# Reading a minibinder interface on a YbaK domain protein

A glutamine sits one place from the end of our target, a bacterial YbaK/aminoacyl-tRNA synthetase-associated domain-containing protein, offering hydrogen bonds through both its amide and its backbone. The site also includes a tyrosine, several isoleucines and a scattering of acidic residues.

Target sequence: MKGEKMNSYEEVEKKLRDLNINFEIVEHEPALTIEQADKFIEGIEGIRTKTMFLTNKKKKNFYLVIMDEAKRLDIDYFKNIVEEKQIKMASEDTLYEKMMLLPGVVSPFGLMNNLDKDVKVYIDIEIMSEKRMTFHPNTNEKTIFISKEDLIIFLNDIGYQVNIIQL

Starting minibinder, 89 residues: DLDDIYDRLRRLRRRLASSSSSDDDRAEFRAEFRELLRENRERNLRIVKLYKSLPDGSEDREELREELRRAQQKLVKLYFEFFKELDKR

Backbone model:
């Protein structure tokens, strides 16, 4: 490949519209911190989430974990659930290779360019109690608000089964 | 401990099903459900801590792993039963 195309928000929007999925977009300055991102969308209904891209030691298995942005993932707990001896954040190079994303904009929408379909998706049950979730949809200059049901429809459509568990 | 939390979740869902439900009542049911989820997470973290204190490959360690897996499946079922009932309104 002479150059790799990053996942773009425009491709996300097109896919969601093709699936007749409702969503709300807030455009803002680049969100460089959690406090900044929260300020940009203050008062709008939707649970603030973070998305973590993880791998095992051998870099053979890949995991995308979606949870409340204020919550800390317990790695020892998670590796037990997925039956791994070691779990770590994937490197920036691995993130780009698998999802065509830079750090800071990781979201489930990056899976549109995971050609190997080798990422296992986990959603913390605690964010499933809210009507809508928020993400940076392949950019830190927008926040997307999408229902939990429509997120699952999107993920299923692009080839991923969602694992809902308590993290 | 686990059975107590799940019994409380089942009772909460039955209370929701039998309520005449105002918006305030539904918010209270959601808040009570969130608290039970928090309690269950603390329990699961304690199970993992105990699990890690046991030798690799031991029968007791595998039994705790299976207990955690079954607990996750049960919680997911109760979660969706609760929200199915909540969404009837």
């Amino acid at each position: 490949m002479k150059g790799e195309k990053m996942n773009s928000y425009e491709e996300v929007e097109k896919k969601l519209r093709d699936l007749n999925i409702n969503f709300e977009i807030v455009e803002h300055e680049p969100a460089l911190t959690i406090e900044q991102a929260d300020k940009f969308i203050e008062g709008i209904e939707g649970i603030r989430t973070k998305t973590m891209f993880l791998t095992n030691k051998k870099k053979k298995n890949f995991y995308l974990v979606i949870m409340d942005e204020a919550k800390r993932l317990d790695i020892d707990y998670f590796k037990n659930i997925v039956e791994e001896k070691q779990i770590k954040m994937a490197s920036e190079d691995t993130l780009y290779e698998k999802m065509m994303l830079l750090p800071g904009v990781v979201s489930p929408f990056g899976l549109m360019n995971n050609l190997d379909k080798d990422v296992k998706v986990y959603i913390d049950i605690e964010i499933m109690s809210e009507k809508r979730m928020t993400f940076h949809p392949n950019t830190n200059e927008k926040t997307i608000f999408i229902s939990k049901e429509d997120l699952i429809i999107f993920l299923n459509d692009i080839g991923y089964q969602v694992n809902i568990i308590q993290l | 401990d686990l059975d107590d939390i799940y019994d409380r979740l089942r009772r909460l869902r039955r209370r929701l099903a039998s309520s005449s439900s105002s918006d305030d009542d539904r918010a209270e049911f959601r808040a009570e459900f969130r608290e039970l989820l928090r309690e269950n997470r603390e329990r699961n973290l304690r199970i993992v801590k105990l699990y890690k204190s046991l030798p690799d490959g031991s029968e007791d360690r595998e039994e705790l792993r299976e207990e955690l897996r079954r607990a996750q499946q049960k919680l997911v079922k109760l979660y969706f039963e609760f929200f199915k009932e909540l969404d009837k309104r």

The glutamine is target Gln166, and the binder approaches it with helices 2 and 3. All structures and outcomes here are computed, not measured. Every change is in the binder, and each mutant is built on, and compared with, the best design so far.

## Mutant 1

Problem: What do two tryptophans, p.Asn40Trp + p.Tyr79Trp, do on helices 2 and 3?

Solution: Predicted affinity falls sharply. In the starting design, binder Asn40 hydrogen-bonds to target Gln166, and binder Tyr79 lies against target Ile125, Met128 and Ser129. The mutant cannot be placed reliably, perhaps because one or both indoles are too bulky.

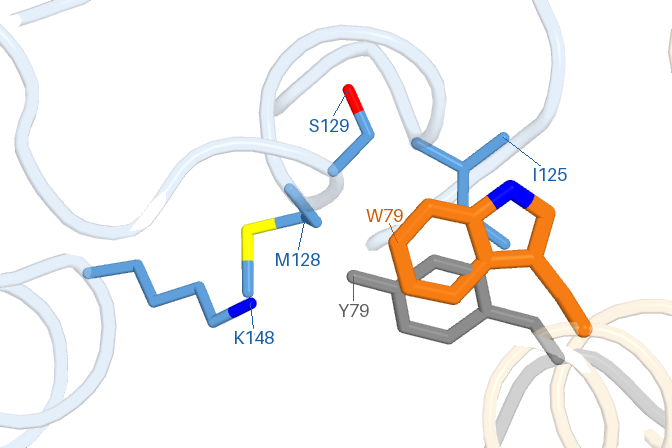
The change p.Tyr79Trp, old side chain gray and new orange, with target Ile125, Met128 and Ser129 in blue. The close-ups each come from a single predicted structure, whose polar contacts are dashed; the text goes by what most predictions agree on, which may be fewer bonds.

## Mutant 2

Problem: Can helix 2 trade two leucines through p.Leu37Gln + p.Leu45Val?

Solution: This mutant ranks worse. Binder Leu37 bonds through its backbone to target Gln166, while binder Leu45 rests on target Asp74 and Tyr77. The new binding mode is uncertain, though valine's modest helix propensity may contribute.

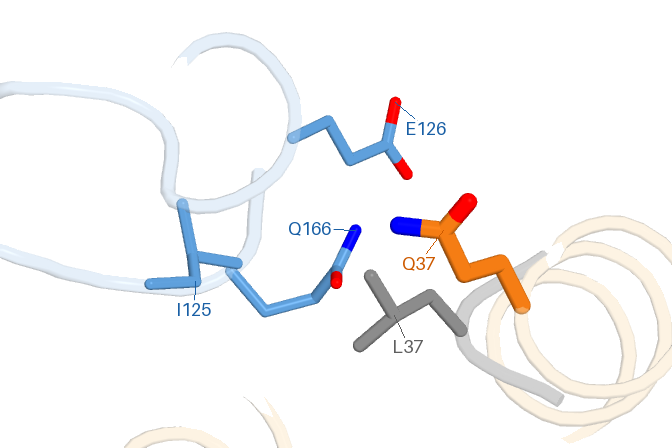
The change p.Leu37Gln with target Ile125, Glu126 and Gln166.

## Mutant 3

Problem: How does p.Asn44Val + p.Lys52Arg fare on the same helix?

Solution: The modelled interface deteriorates severely, leaving no dependable structure. Arginine could in principle keep binder Lys52's salt bridge to target Asp76. Valine cannot reproduce binder Asn44's hydrogen bonds to target Tyr77 and Gln166, making it a plausible but unproven culprit.

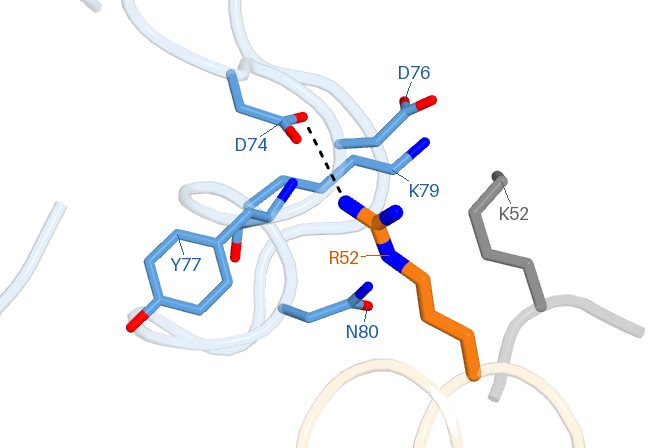
The change p.Lys52Arg with target Asp76, Tyr77 and Asn80.

## Mutant 4

Problem: What about p.Arg34Lys + p.Leu37Pro, earlier in helix 2?

Solution: Predicted affinity decreases, and the binder's placement becomes unclear. Lysine retains the charge that pairs binder Arg34 with target Glu130. Proline lacks a backbone amide hydrogen and may distort the helix where it meets target Gln166.

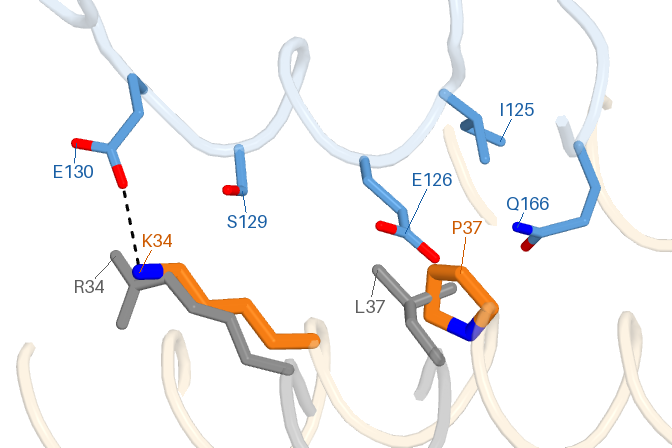
The changes p.Arg34Lys + p.Leu37Pro with target Glu130 and Gln166.

## Mutant 5

Problem: Where does p.Arg34Gln + p.Leu68Ser, one change per contacting helix, leave us?

Solution: The ranking is about level, and neither change is kept. Binder residue 34 loses its salt bridge to target Glu130, and residue 68 its faint touch on target Tyr77. Binder Arg30 takes over the bridge, which may compensate.

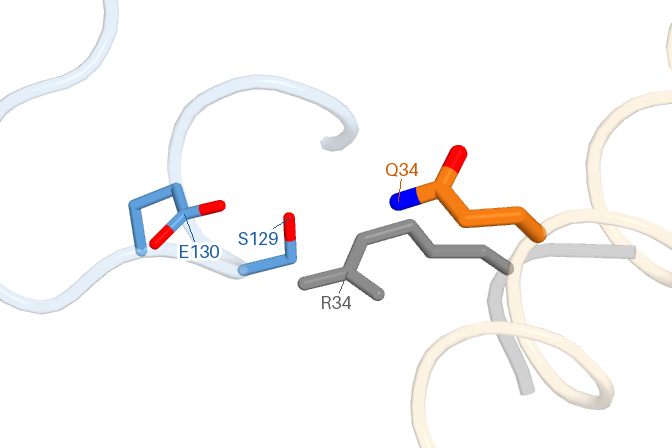
The change p.Arg34Gln with target Ser129 and Glu130.

## Mutant 6

Problem: What follows from p.Arg41His + p.Leu45Gln in helix 2?

Solution: The pair is predicted to diminish binding. Binder Arg41 reaches target Lys71, Gln166 and Leu167, a spread that histidine may be too short to cover. Glutamine also makes binder position 45 polar. Without a trustworthy model, we cannot apportion blame.

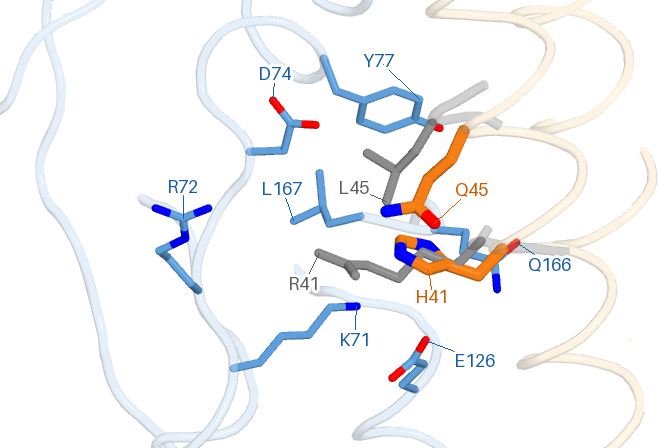
The changes p.Arg41His + p.Leu45Gln with target Asp74, Tyr77 and Leu167.

## Mutant 7

Problem: On helix 3, what does p.Gln72Leu + p.Leu75Thr do?

Solution: Predicted affinity falls, and no clear arrangement emerges. Leucine cannot supply binder Gln72's hydrogen bonds to target Tyr77 and the Gln166 backbone. Threonine probably covers target Ile125 less well than binder Leu75 does.

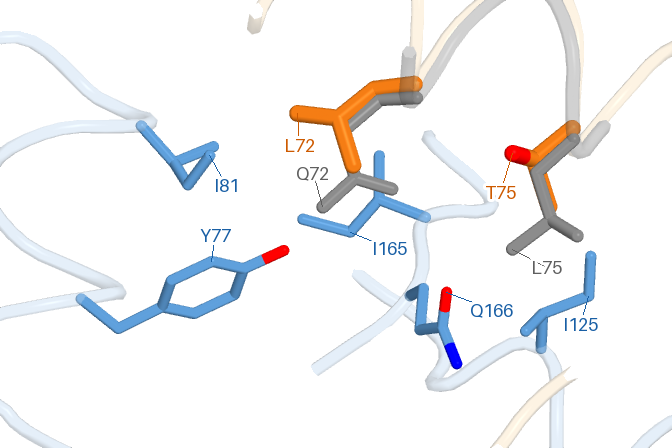
The changes p.Gln72Leu + p.Leu75Thr with target Tyr77, Ile125 and Gln166.

## Mutant 8

Problem: How does helix 2 take a single aromatic change, p.Asn44Tyr?

Solution: It ranks worse. The new contacts are unresolved, but the small amide linking target Tyr77 and Gln166 is gone. Together with mutant 3, this suggests that binder position 44 suits a compact polar group.

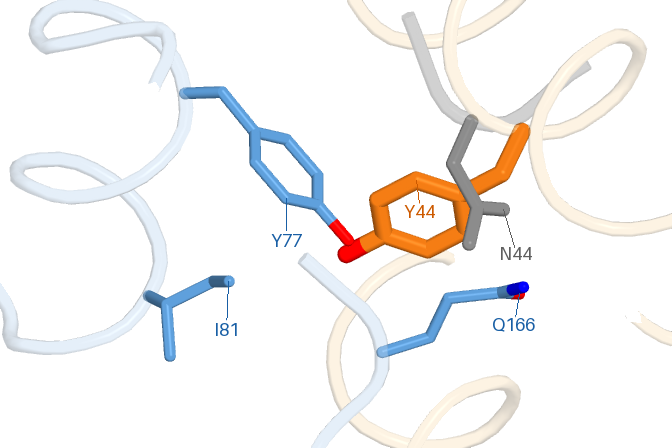
The change p.Asn44Tyr with target Tyr77, Ile81 and Gln166.

## Mutant 9

Problem: What if two helix 2 side chains shrink, with p.Arg30Lys + p.Leu45Ala?

Solution: Predicted affinity rises, giving a new best design so far. Binder Lys30 gives up arginine's bond to the target Ser129 backbone, and binder Ala45 only grazes target Tyr77. Meanwhile, binder Arg41 leaves the like charge of target Lys71 for a salt bridge with Asp74 and contact with Tyr77. Alanine may make room for this, although neither change is tested alone.

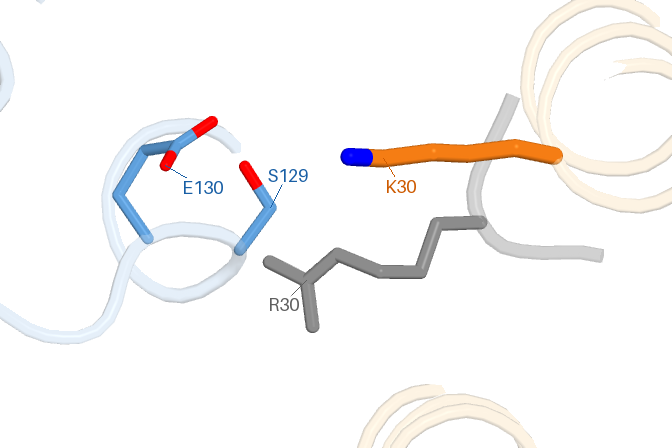
The change p.Arg30Lys with target Ser129 and Glu130.

## Mutant 10

Problem: What comes of changing helix 2 neighbours, p.Asn40Ser + p.Arg41Gln?

Solution: The modelled interface deteriorates. Binder Ser40 preserves the hydrogen bond to target Gln166, but neutral Gln41 loses target Asp74, Tyr77 and Leu167. Those losses seem the likelier cause.

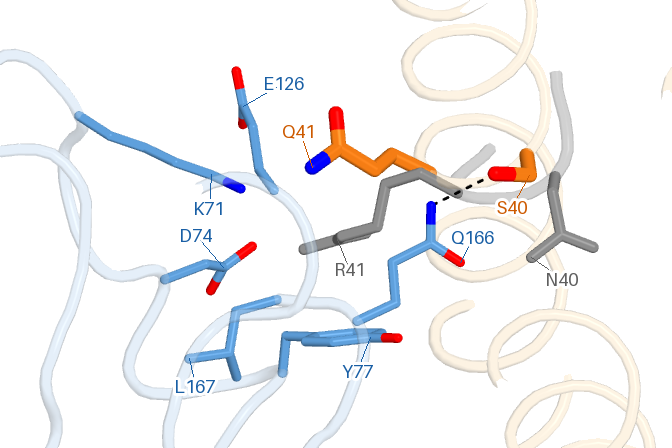
The changes p.Asn40Ser + p.Arg41Gln with target Asp74, Tyr77 and Gln166.

## Mutant 11

Problem: Can one polar group stand in for another on helix 3, as in p.Gln72His?

Solution: Predicted affinity decreases. Binder Gln72 bridges target Tyr77 and the Gln166 backbone, whereas histidine bonds to the target Ile164 backbone and leans on Ile165. Binder Leu75 and Tyr79 also shed contacts, suggesting that the ring shifts how the helix sits.

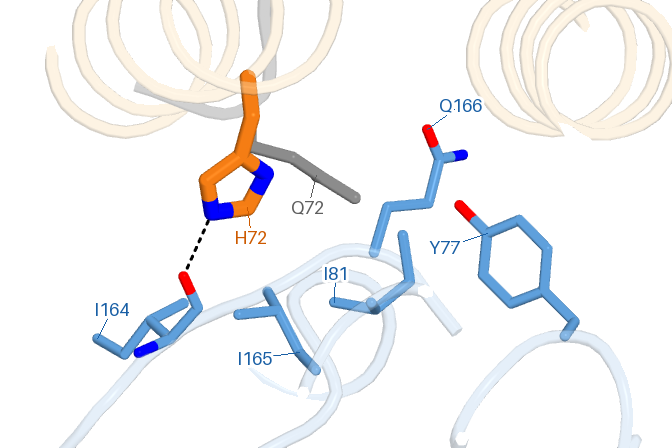
The change p.Gln72His with target Tyr77, Ile164, Ile165 and Gln166.

## Mutant 12

Problem: How does p.Arg41Lys + p.Phe80Tyr fare across the two helices?

Solution: It ranks worse. Binder Lys41 holds target Tyr77 and Leu167 but misses Asp74, so charge alone appears insufficient. Binder Tyr80 keeps target Met128 but loses Ile164, which may also matter.

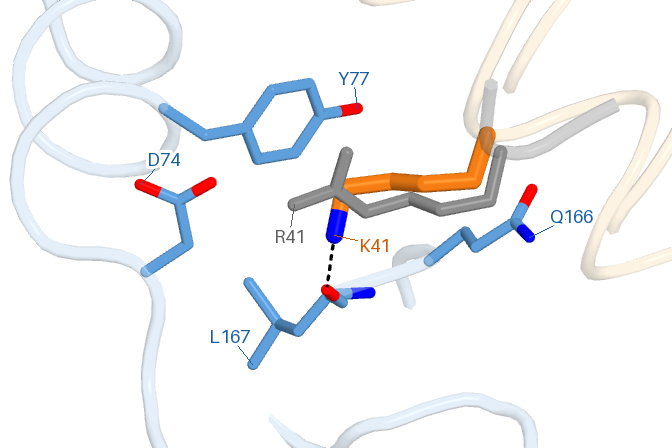
The change p.Arg41Lys with target Asp74, Tyr77 and Leu167.

## Mutant 13

Problem: And a ring at that helix 2 position, p.Arg41Tyr?

Solution: This change is predicted to diminish binding. The tyrosine contacts target Tyr77 and hydrogen-bonds to Asp74, but forfeits the salt bridge and the hold on target Gln166 and Leu167. Arginine's combination of reach and charge seems to count.

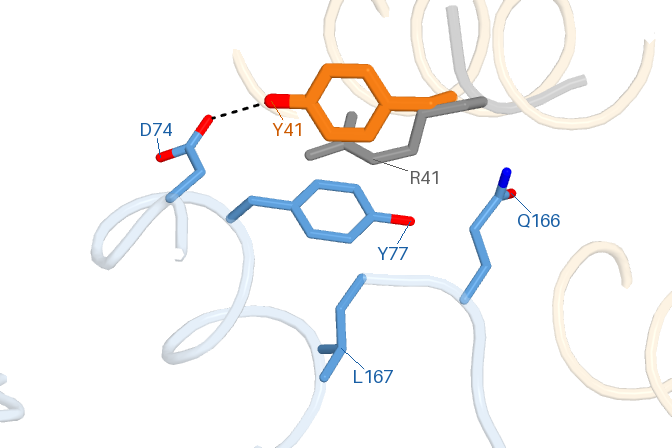
The change p.Arg41Tyr with target Asp74, Tyr77, Gln166 and Leu167.

## Mutant 14

Problem: What does a ring do earlier in helix 2, with p.Arg34Phe?

Solution: The modelled interface improves, and the change is carried forward. By now binder Arg34 merely brushes target Ser129, while phenylalanine settles against it. A ring plausibly offers a steadier surface than a flexible, unpaired arginine.

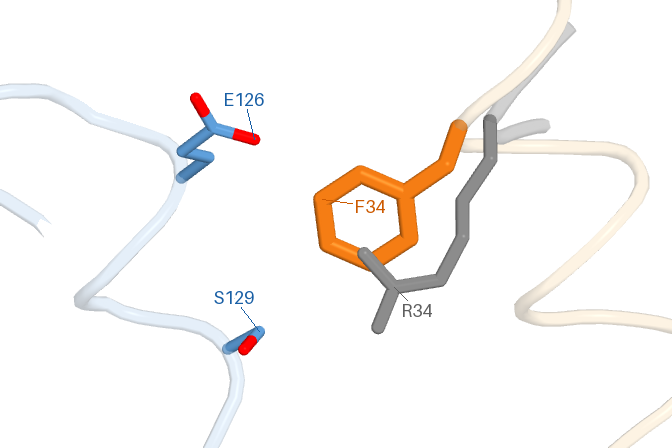
The change p.Arg34Phe with target Glu126 and Ser129.

## Mutant 15

Problem: What happens when p.Glu39Gln + p.Lys52Val removes two charges from helix 2?

Solution: Predicted affinity increases, and both changes stay. Binder residue 39 has no lasting target contact in either form. Binder Val52 loses lysine's salt bridge to target Asp76 and scarcely reaches Asn80. The contacts do not explain this gain.

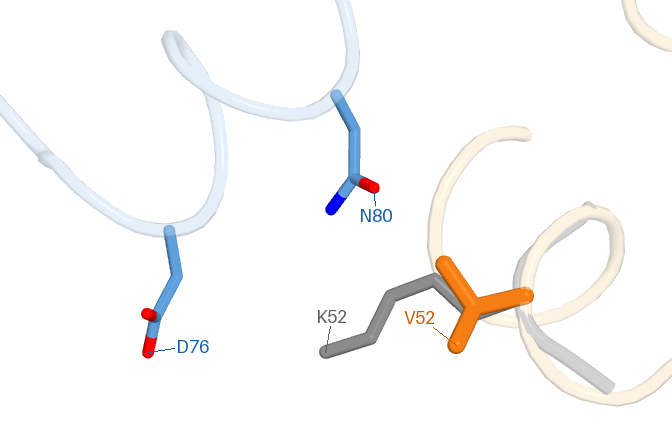
The change p.Lys52Val with target Asp76 and Asn80.

## Mutant 16

Problem: What if each contacting helix gives up an arginine, through p.Arg41Tyr + p.Arg65Ala?

Solution: Predicted affinity falls steeply, and the complex cannot be modelled with confidence. Two salt bridges are removed, from binder Arg41 to target Asp74 and from binder Arg65 to target Glu83. The drop exceeds that of mutant 13, hinting that Arg65 contributes, though the backgrounds differ.

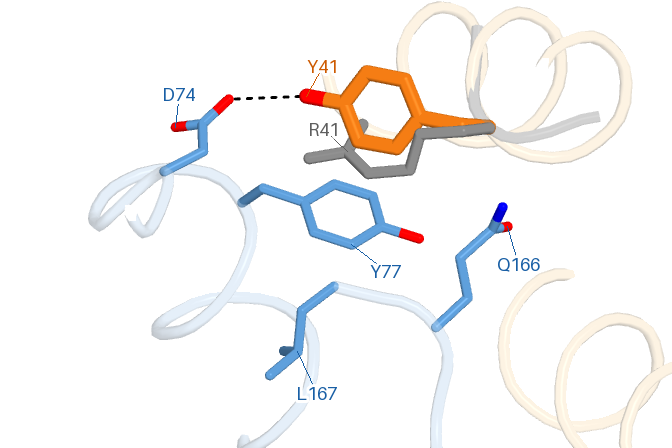
The change p.Arg41Tyr with target Asp74, Tyr77 and Gln166.

## Mutant 17

Problem: How does the binder respond to smaller side chains with p.Phe34Val + p.Tyr79His?

Solution: Predicted affinity is essentially unchanged, so the best design so far stands. Binder Val34 loses target Glu126 and Ser129, while binder His79 still meets target Ile125 and Met128 and bonds to Ser129. A hydrogen bond gained between binder Asn44 and target Gln166 may help offset the loss.

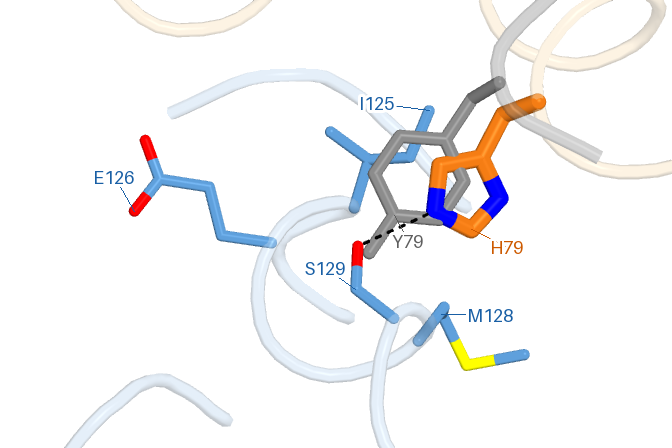
The change p.Tyr79His with target Ile125, Met128 and Ser129.

## Mutant 18

Problem: What if adjacent helix 3 rings become aliphatic, with p.Tyr79Val + p.Phe80Leu?

Solution: The pair is predicted to boost binding and is kept. Binder Val79 drops tyrosine's hydrogen bonds to the target backbone but still touches target Ile125. Binder Leu80 exchanges target Ile164 for Ile125 while retaining Met128. Binder Phe83 now joins this patch, and binder Asp87 bonds through its backbone to target Lys131. The smaller pair may let the helix sit closer.

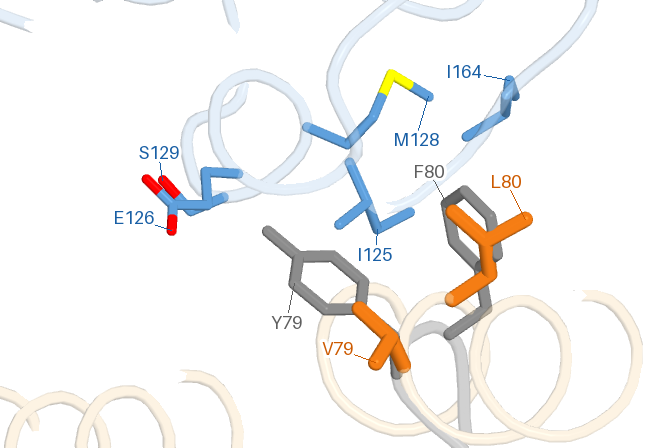
The changes p.Tyr79Val + p.Phe80Leu with target Ile125, Met128 and Ile164.

## What this target wants

Mutant 18 is the overall best, ranking far better than the start, with a confidently predicted interface. It carries p.Arg30Lys + p.Arg34Phe + p.Glu39Gln + p.Leu45Ala + p.Lys52Val + p.Tyr79Val + p.Phe80Leu.

Final sequence: DLDDIYDRLRRLRRRLASSSSSDDDRAEFKAEFFELLRQNRERNARIVKLYVSLPDGSEDREELREELRRAQQKLVKLVLEFFKELDKR

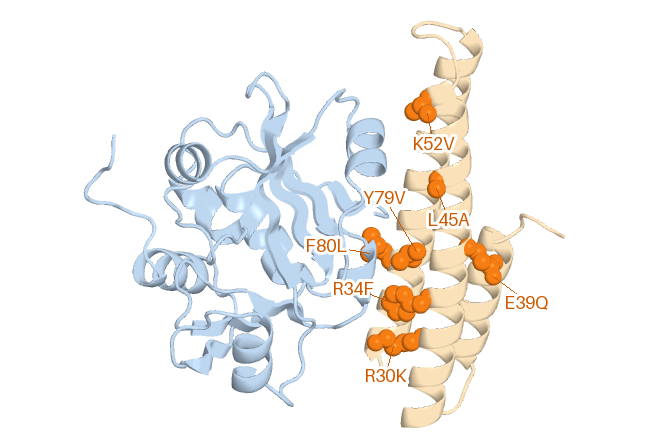
The final complex, target pale blue and binder pale orange, with side chains that differ from the start as orange spheres.

The predictions favor a polar centre, with binder amides at 40, 44 and 72 gathered around target Tyr77 and Gln166. They favor arginine at binder position 41, spanning target Asp74, Tyr77 and the chain's end; every mutant replacing it ranks worse. Binder Arg65 and Lys30 add salt bridges to target Glu83 and Glu130, whereas the bridge to target Asp76 appears dispensable.

Over target Ile125 and Met128, the models prefer hydrophobic packing from binder Val79, Leu80 and Phe83. Binder Phe34 suits the surface near target Ser129, and a small residue at binder position 45 may leave Arg41 room.

The predictions argue against large rings in place of the central amides and, more tentatively because it appears only in a pair, against proline within helix 2.